Researcher: What surface does this nanobody cover?

Modeller: A mostly helical face of an aryl-sulfate sulfotransferase from an unclassified Hyphomicrobium, possibly just one domain of the protein. All structures and binding effects here are computed, and experiments might disagree.

Researcher: The target sequence is: MSRPVKRSFSLRGHQTSISLEQPFWDALKDAAEKEGKTPAAIVAEIDEARGDSGLSGAVRMWILDYFRRRRALEDYNGGNRD

The starting nanobody is: QVQLVESGGGLVQAGGSLRLACIASGRIFSDLDMAWFRQAPGKEREFVAAISHTGRSTYYGESVKGRFTISRDNAKNTVYLQMNRLKPEDTAVYFCAAGVILRSSLYDPKKYAFWGQGTQVTVSS

Where do they meet?

Modeller: Numbering each chain sequentially, the binder's CDR1 and CDR2 face target D65, R68 and R69, with CDR1 extending to L73 and Y76. CDR3 runs from there across Y66 to a patch where target E35, K37 and E45 flank the hydrophobic I42 and W62.

Researcher: The first round is L32Y/S104T. How does it fare?

Modeller: It underperforms the start in silico. In CDR1, Y32 rests on target L73, which leucine only grazed, but binder I28 loses L73 and Y76. In CDR3, T104 keeps serine's hydrogen bonds to target K37 and E45. Displacing I28 may be the cost, though neither edit is isolated. The start remains the parent, the best design so far.

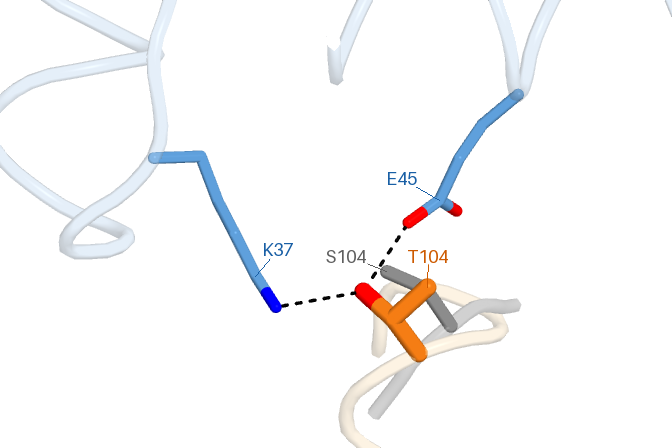
S104T beside target K37 and E45, with the old side chain gray, the new one orange and target residues blue. These views use one predicted model apiece and draw its polar contacts as dashes; the text counts only contacts that most of the models share.

Researcher: What about R103S in CDR3?

Modeller: Predicted binding hardly changes, so the parent stays. Arginine's salt bridge to target E48 goes, while serine keeps the backbone hydrogen bond to E45 and adds another bond there. The bridge seems replaceable.

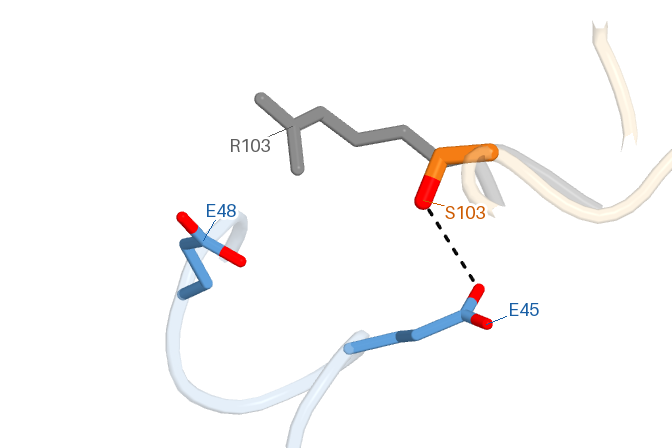
R103S with target E45 and E48.

Researcher: And K111R, further along that loop?

Modeller: It performs about the same in silico and is not kept. Lysine hydrogen-bonds to the backbone of target E35, whereas arginine forms a salt bridge with its side chain, apparently an even trade.

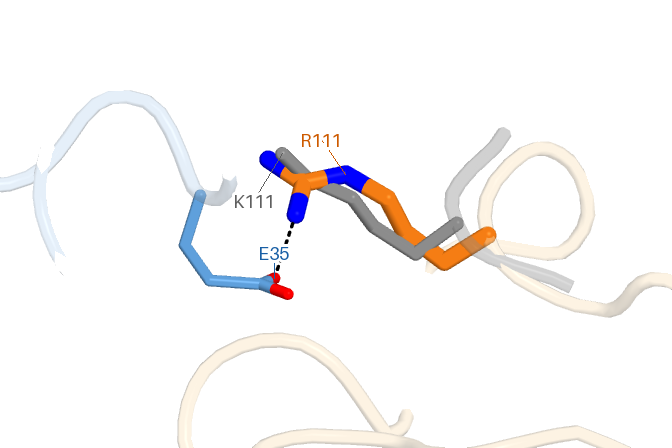
K111R with target E35.

Researcher: What does R103Q do?

Modeller: It leaves modelled binding level, and arginine stays. Glutamine gives up the target E48 bridge but lies against E45 and retains the backbone bond to it. That bond, shared by all three residues, may matter more than charge.

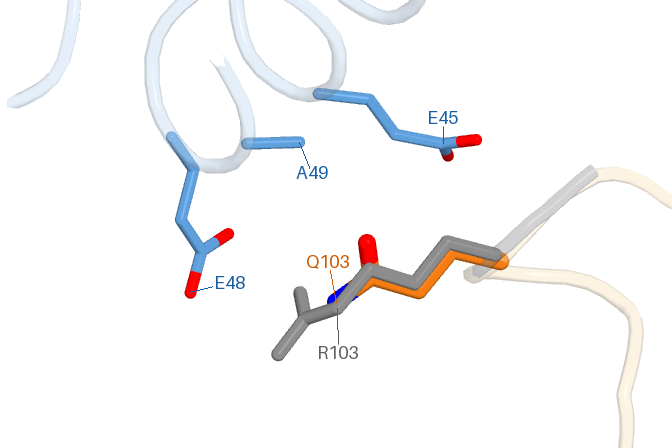
R103Q with target E45, E48 and A49.

Researcher: Next is H53Y/F114L.

Modeller: This pair is predicted to improve binding and becomes the parent. In CDR2, Y53 keeps histidine's hydrogen bond to target D65 and its packing on R69, but loses the hydrogen bond to R69. At the end of CDR3, L114 keeps target L73 and releases N77. A larger ring could suit arginine's long side chain, but the contacts don't explain the gain or show which edit supplies it.

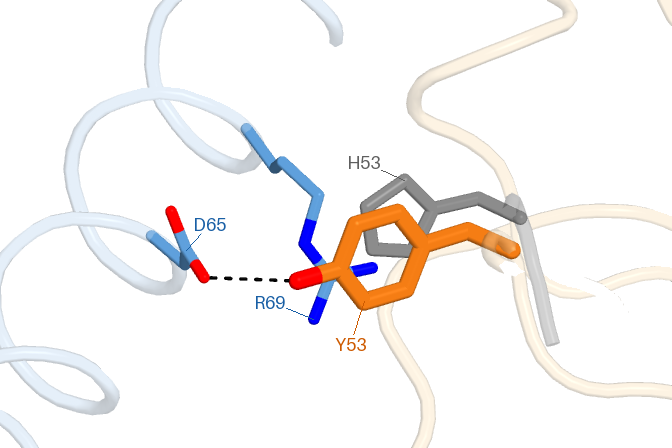
H53Y with target D65 and R69.

Researcher: How about Y53P/A113L?

Modeller: Together they are predicted to impair binding and are dropped. Proline cannot make tyrosine's hydrogen bond to target D65 and scarcely reaches R69. L113 adds target N77 to alanine's contact with L73, but that probably cannot offset the loss in CDR2.

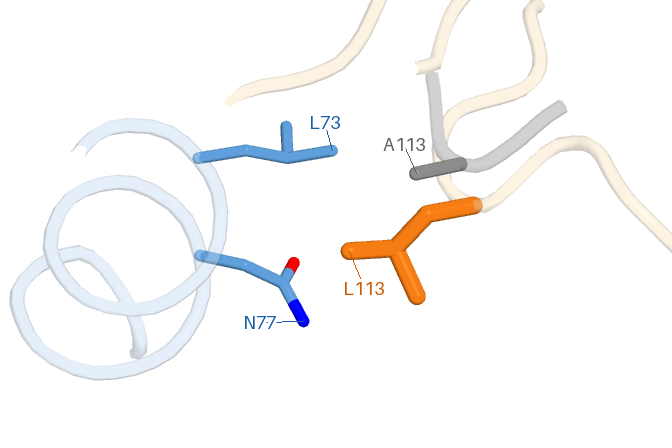
A113L with target L73 and N77.

Researcher: What happens with L102Y in CDR3?

Modeller: It underperforms badly in silico, so leucine stays. In this parent, leucine sits against target E35 and K37. Tyrosine also reaches I42, E45 and W62 and hydrogen-bonds to the A41 backbone. However, binder R103 and S104 lose their backbone bonds to E45, and V100 leaves target Y66. The ring seems to lever the loop out of place.

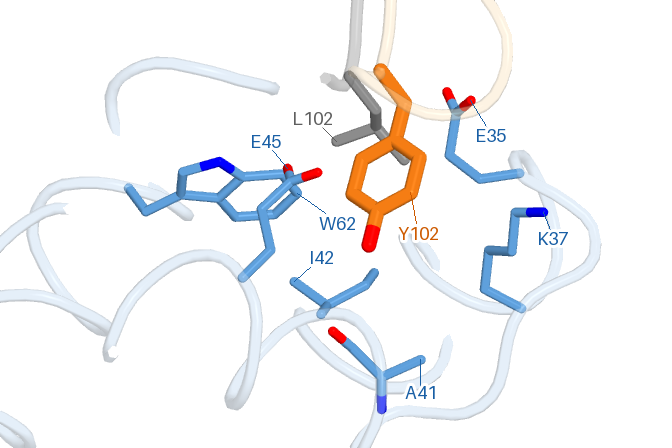
L102Y with target E35, K37, A41, I42, E45 and W62.

Researcher: And D31L in CDR1?

Modeller: The predictions show no real difference, and the parent stands. Leucine forfeits aspartate's salt bridge to target R68 but preserves the backbone bond and packing with R69, suggesting the bridge contributes little.

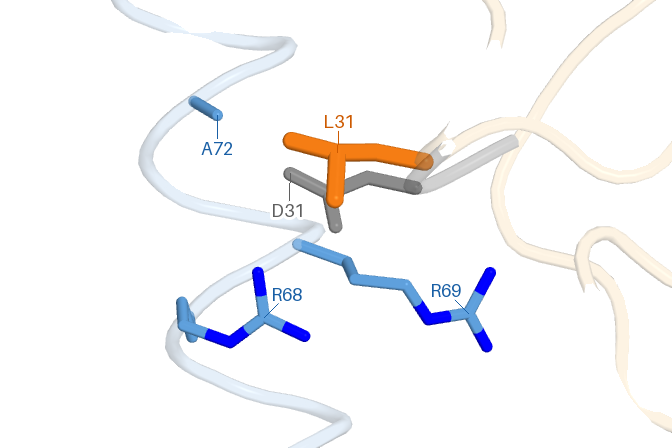
D31L with target R68, R69 and A72.

Researcher: What about D31E/D33R?

Modeller: They are predicted to impair binding severely and are discarded. E31 bridges both target R68 and R69, though the backbone bond to R69 goes. R33 loses aspartate's salt bridge to R69 and finds no stable partner, and binder Y53 loses its bond to D65. A positive charge facing R69 is the likely problem, although the edits come together.

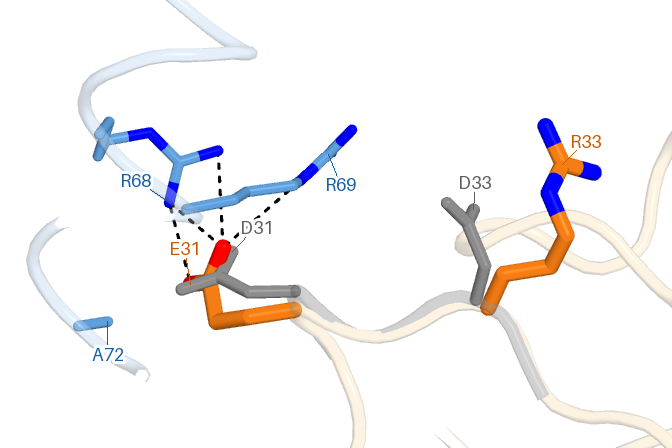
D31E/D33R with target R68, R69 and A72.

Researcher: Now S105W/L114W, both in CDR3.

Modeller: The variant underperforms the parent in silico and is set aside. Serine only brushed target K37, whereas W105 leans on it and bonds to the E35 backbone. W114 contacts target L73 as leucine did. Binder S104 loses its backbone bond to E45, so the added bulk may disturb the loop.

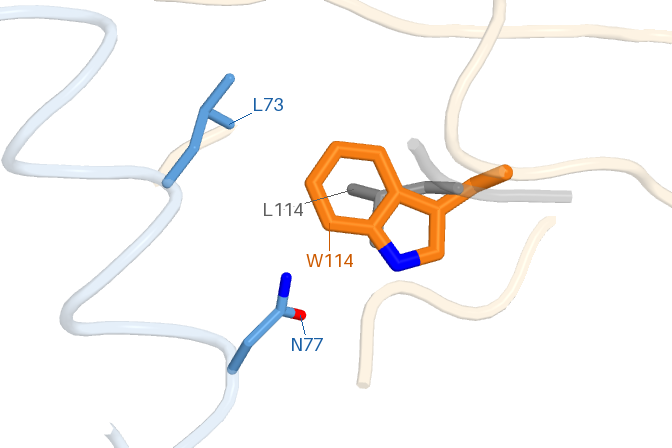
L114W with target L73 and N77.

Researcher: What comes of V100Y/S104Y?

Modeller: A large drop in predicted binding, and the parent is retained. Valine nestled among target Y66, R69 and R70, while serine hydrogen-bonded to K37 and E45. The variant cannot be placed reliably, so its contacts are unknown. Either ring might be too big for its site.

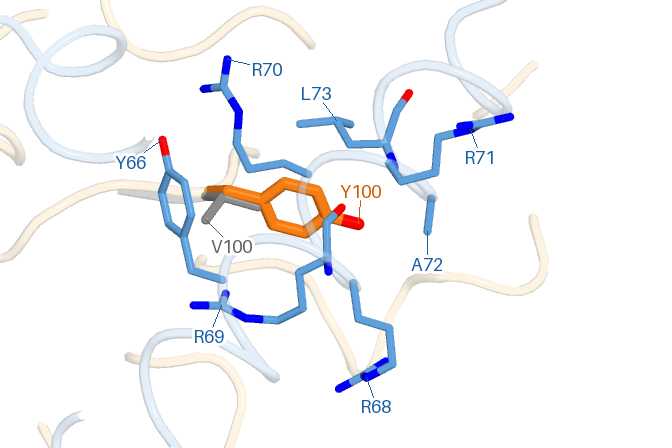
V100Y laid onto the parent's pose, with target Y66, R69, R70 and neighbouring residues.

Researcher: And L102V/S105G?

Modeller: That combination is predicted to impair binding, so neither edit carries forward. V102 touches target E35 and W62 instead of E35 and K37, and glycine loses serine's faint contact with K37. Glycine could also loosen the loop, but this round cannot separate the two edits.

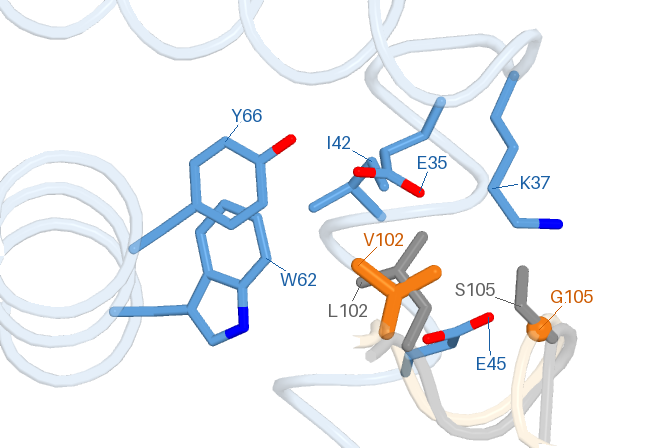
L102V/S105G with target E35, K37, I42, E45, W62 and Y66.

Researcher: How does D33Q do?

Modeller: It underperforms in silico, and aspartate stays. Neutral glutamine loses the salt bridge to target R69 and makes no lasting contact. As a single edit, it supports the inference that this charge pair matters, consistent with the round containing D33R.

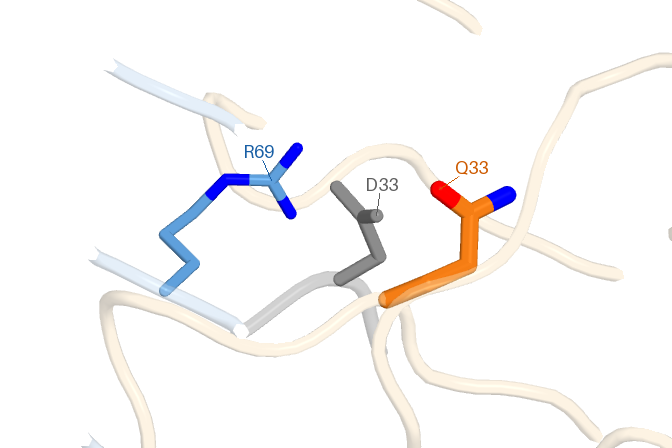
D33Q with target R69.

Researcher: What about S105K?

Modeller: Computed binding is essentially unchanged, as is the parent. Where serine skimmed target K37, lysine gains a salt bridge to E35 and a bond to its backbone. The cost of ordering a long, flexible side chain may cancel the benefit.

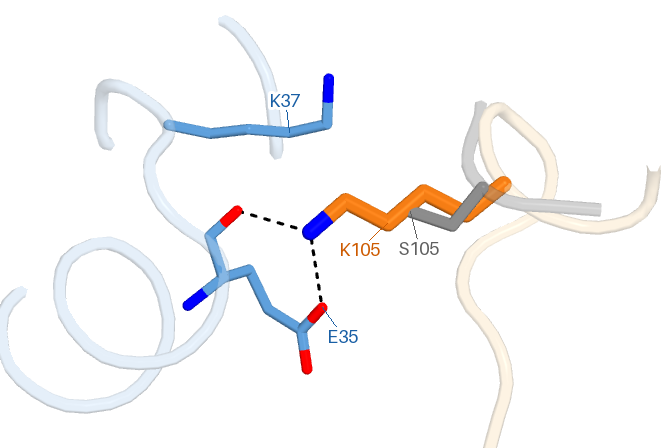
S105K with target E35 and K37.

Researcher: Next, G99F/R103K in CDR3.

Modeller: These are predicted to impair binding greatly and are rejected. The pose shifts, with F99 lying on target A72, L73 and Y76, where glycine just grazed L73. K103 leaves target E45 and E48 for D65, close to the like charge of R69, and binder D31 loses its hold on R69. Since position 103 tolerated other edits, I suspect the phenylalanine, though it is not tested alone.

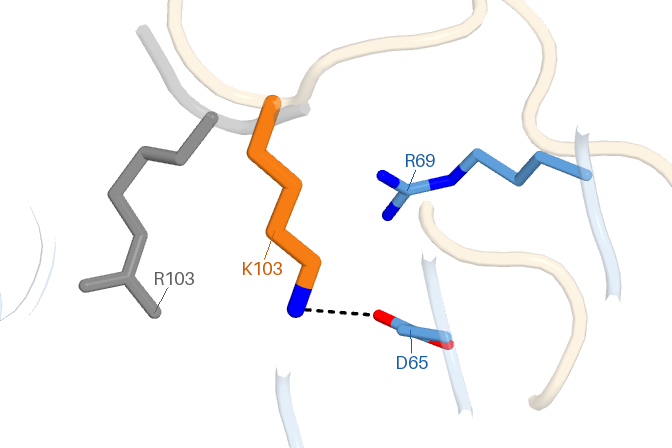
R103K with target D65 and R69, the old binder laid onto the new pose.

Researcher: What does I101T do in that loop?

Modeller: It outperforms the parent in silico and takes its place. Isoleucine had no consistent target contact, whereas threonine's hydroxyl hydrogen-bonds to E35. Binder K111 also gains a salt bridge to E35, although S104 loses its bond to target K37. A small polar group seems better suited to this acidic neighbour.

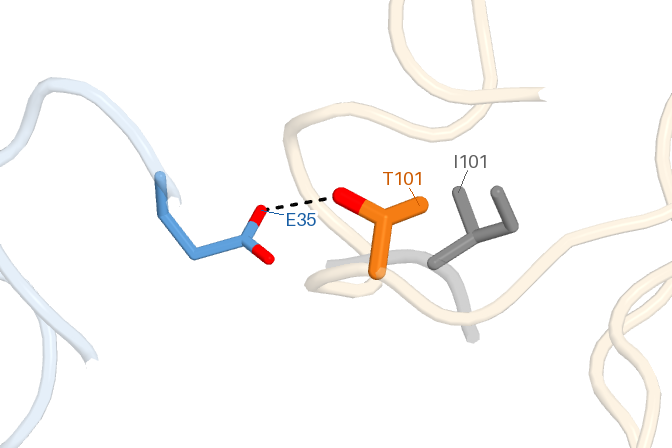
I101T with target E35.

Researcher: And D31Q?

Modeller: It comes out level in silico and is not adopted. Like leucine, glutamine drops the target R68 bridge while keeping the backbone bond and packing with R69. Binder S25 and L32 gain contacts with target Y76 and L73, with no clear benefit.

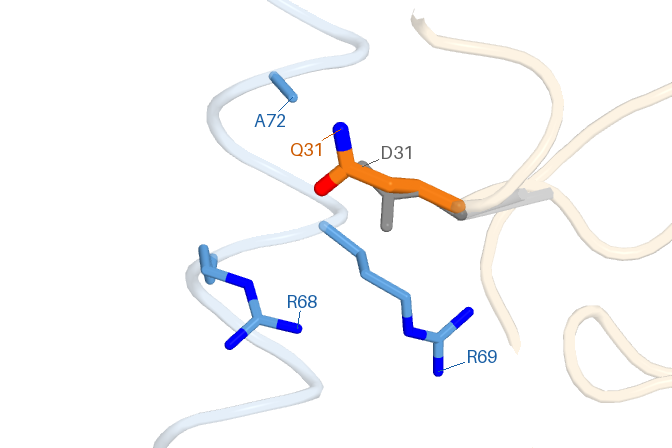
D31Q with target R68, R69 and A72.

Researcher: What about L102V by itself?

Modeller: Predicted binding holds steady, and leucine is retained. Here leucine touches target E35, K37, I42, E45 and W62. Valine keeps only E35 and W62, while binder S104 regains its K37 bond. This points to glycine as the liability in L102V/S105G, though the parent has changed since then.

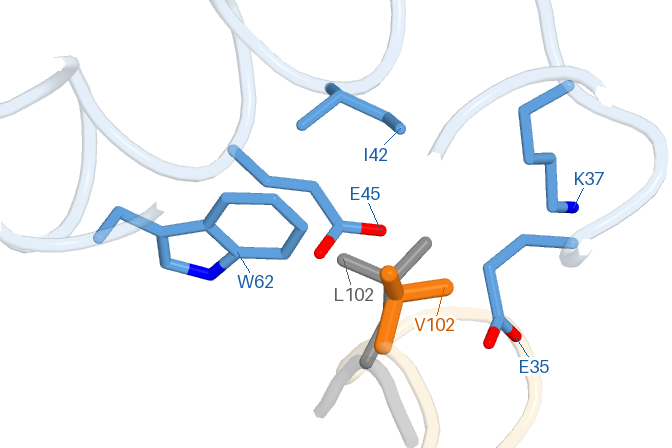
L102V with target E35, K37, I42, E45 and W62.

Researcher: How does S105N fare?

Modeller: It is predicted to improve binding and becomes the parent. Serine was marginal to target E35 and K37, but asparagine hydrogen-bonds to both the side chain and backbone of E35. Binder L102 gains a backbone bond to E35, while K111 trades its polar bonds there for packing. A compact amide may engage E35 without lysine's flexibility or tryptophan's bulk.

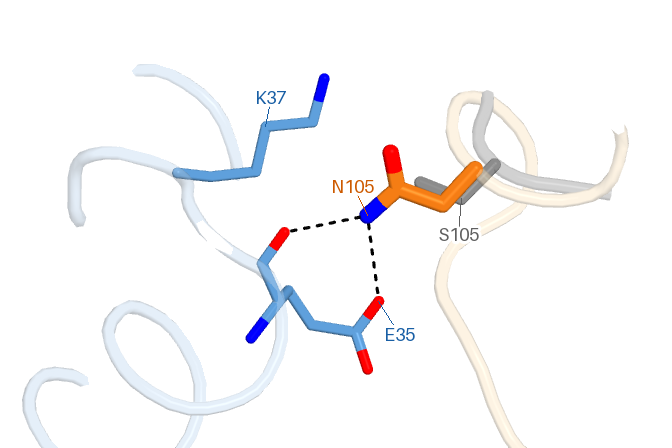
S105N with target E35 and K37.

Researcher: Which design is best overall?

Modeller: The one carrying H53Y/I101T/S105N/F114L, which far outperforms the start in silico and has a confidently predicted interface. Its sequence is: QVQLVESGGGLVQAGGSLRLACIASGRIFSDLDMAWFRQAPGKEREFVAAISYTGRSTYYGESVKGRFTISRDNAKNTVYLQMNRLKPEDTAVYFCAAGVTLRSNLYDPKKYALWGQGTQVTVSS

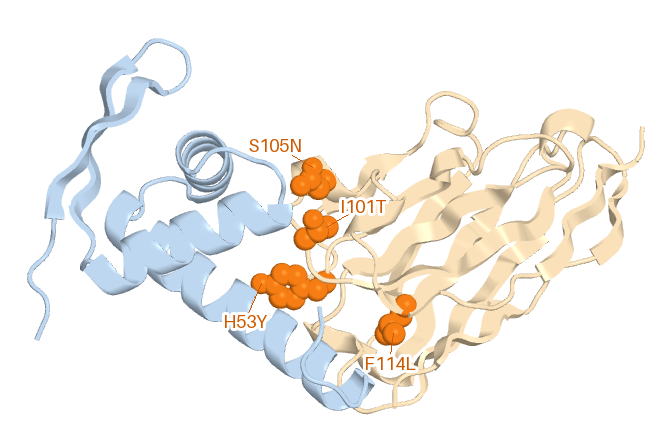
The whole final complex, with the target pale blue, the binder pale orange and side chains that differ from the start as orange spheres.

Researcher: So what does this target want from a binder?

Modeller: The predictions favor short polar side chains around target E35, namely threonine at binder 101 and asparagine at 105. They also favor aspartate at 33, facing target R69. Tyrosine at 53, against target D65 and R69, and leucine at 114, on L73, are supported as a pair. Binder 102 suits leucine or valine near target W62, and V100 and I28 supply packing along the helix running from Y66 to Y76.

Binder 31 and 103 tolerate losing their salt bridges in variants that keep their backbone bonds to target R69 and E45. The predictions argue against removing the acid at 33 or putting tyrosine at 102. Less certainly, because the edits were paired, they disfavor proline at 53, glycine at 105 and large rings at 99, 100, 104 or 105. Extra contacts appear to be a poor bargain when they pull CDR3's backbone away from target E45.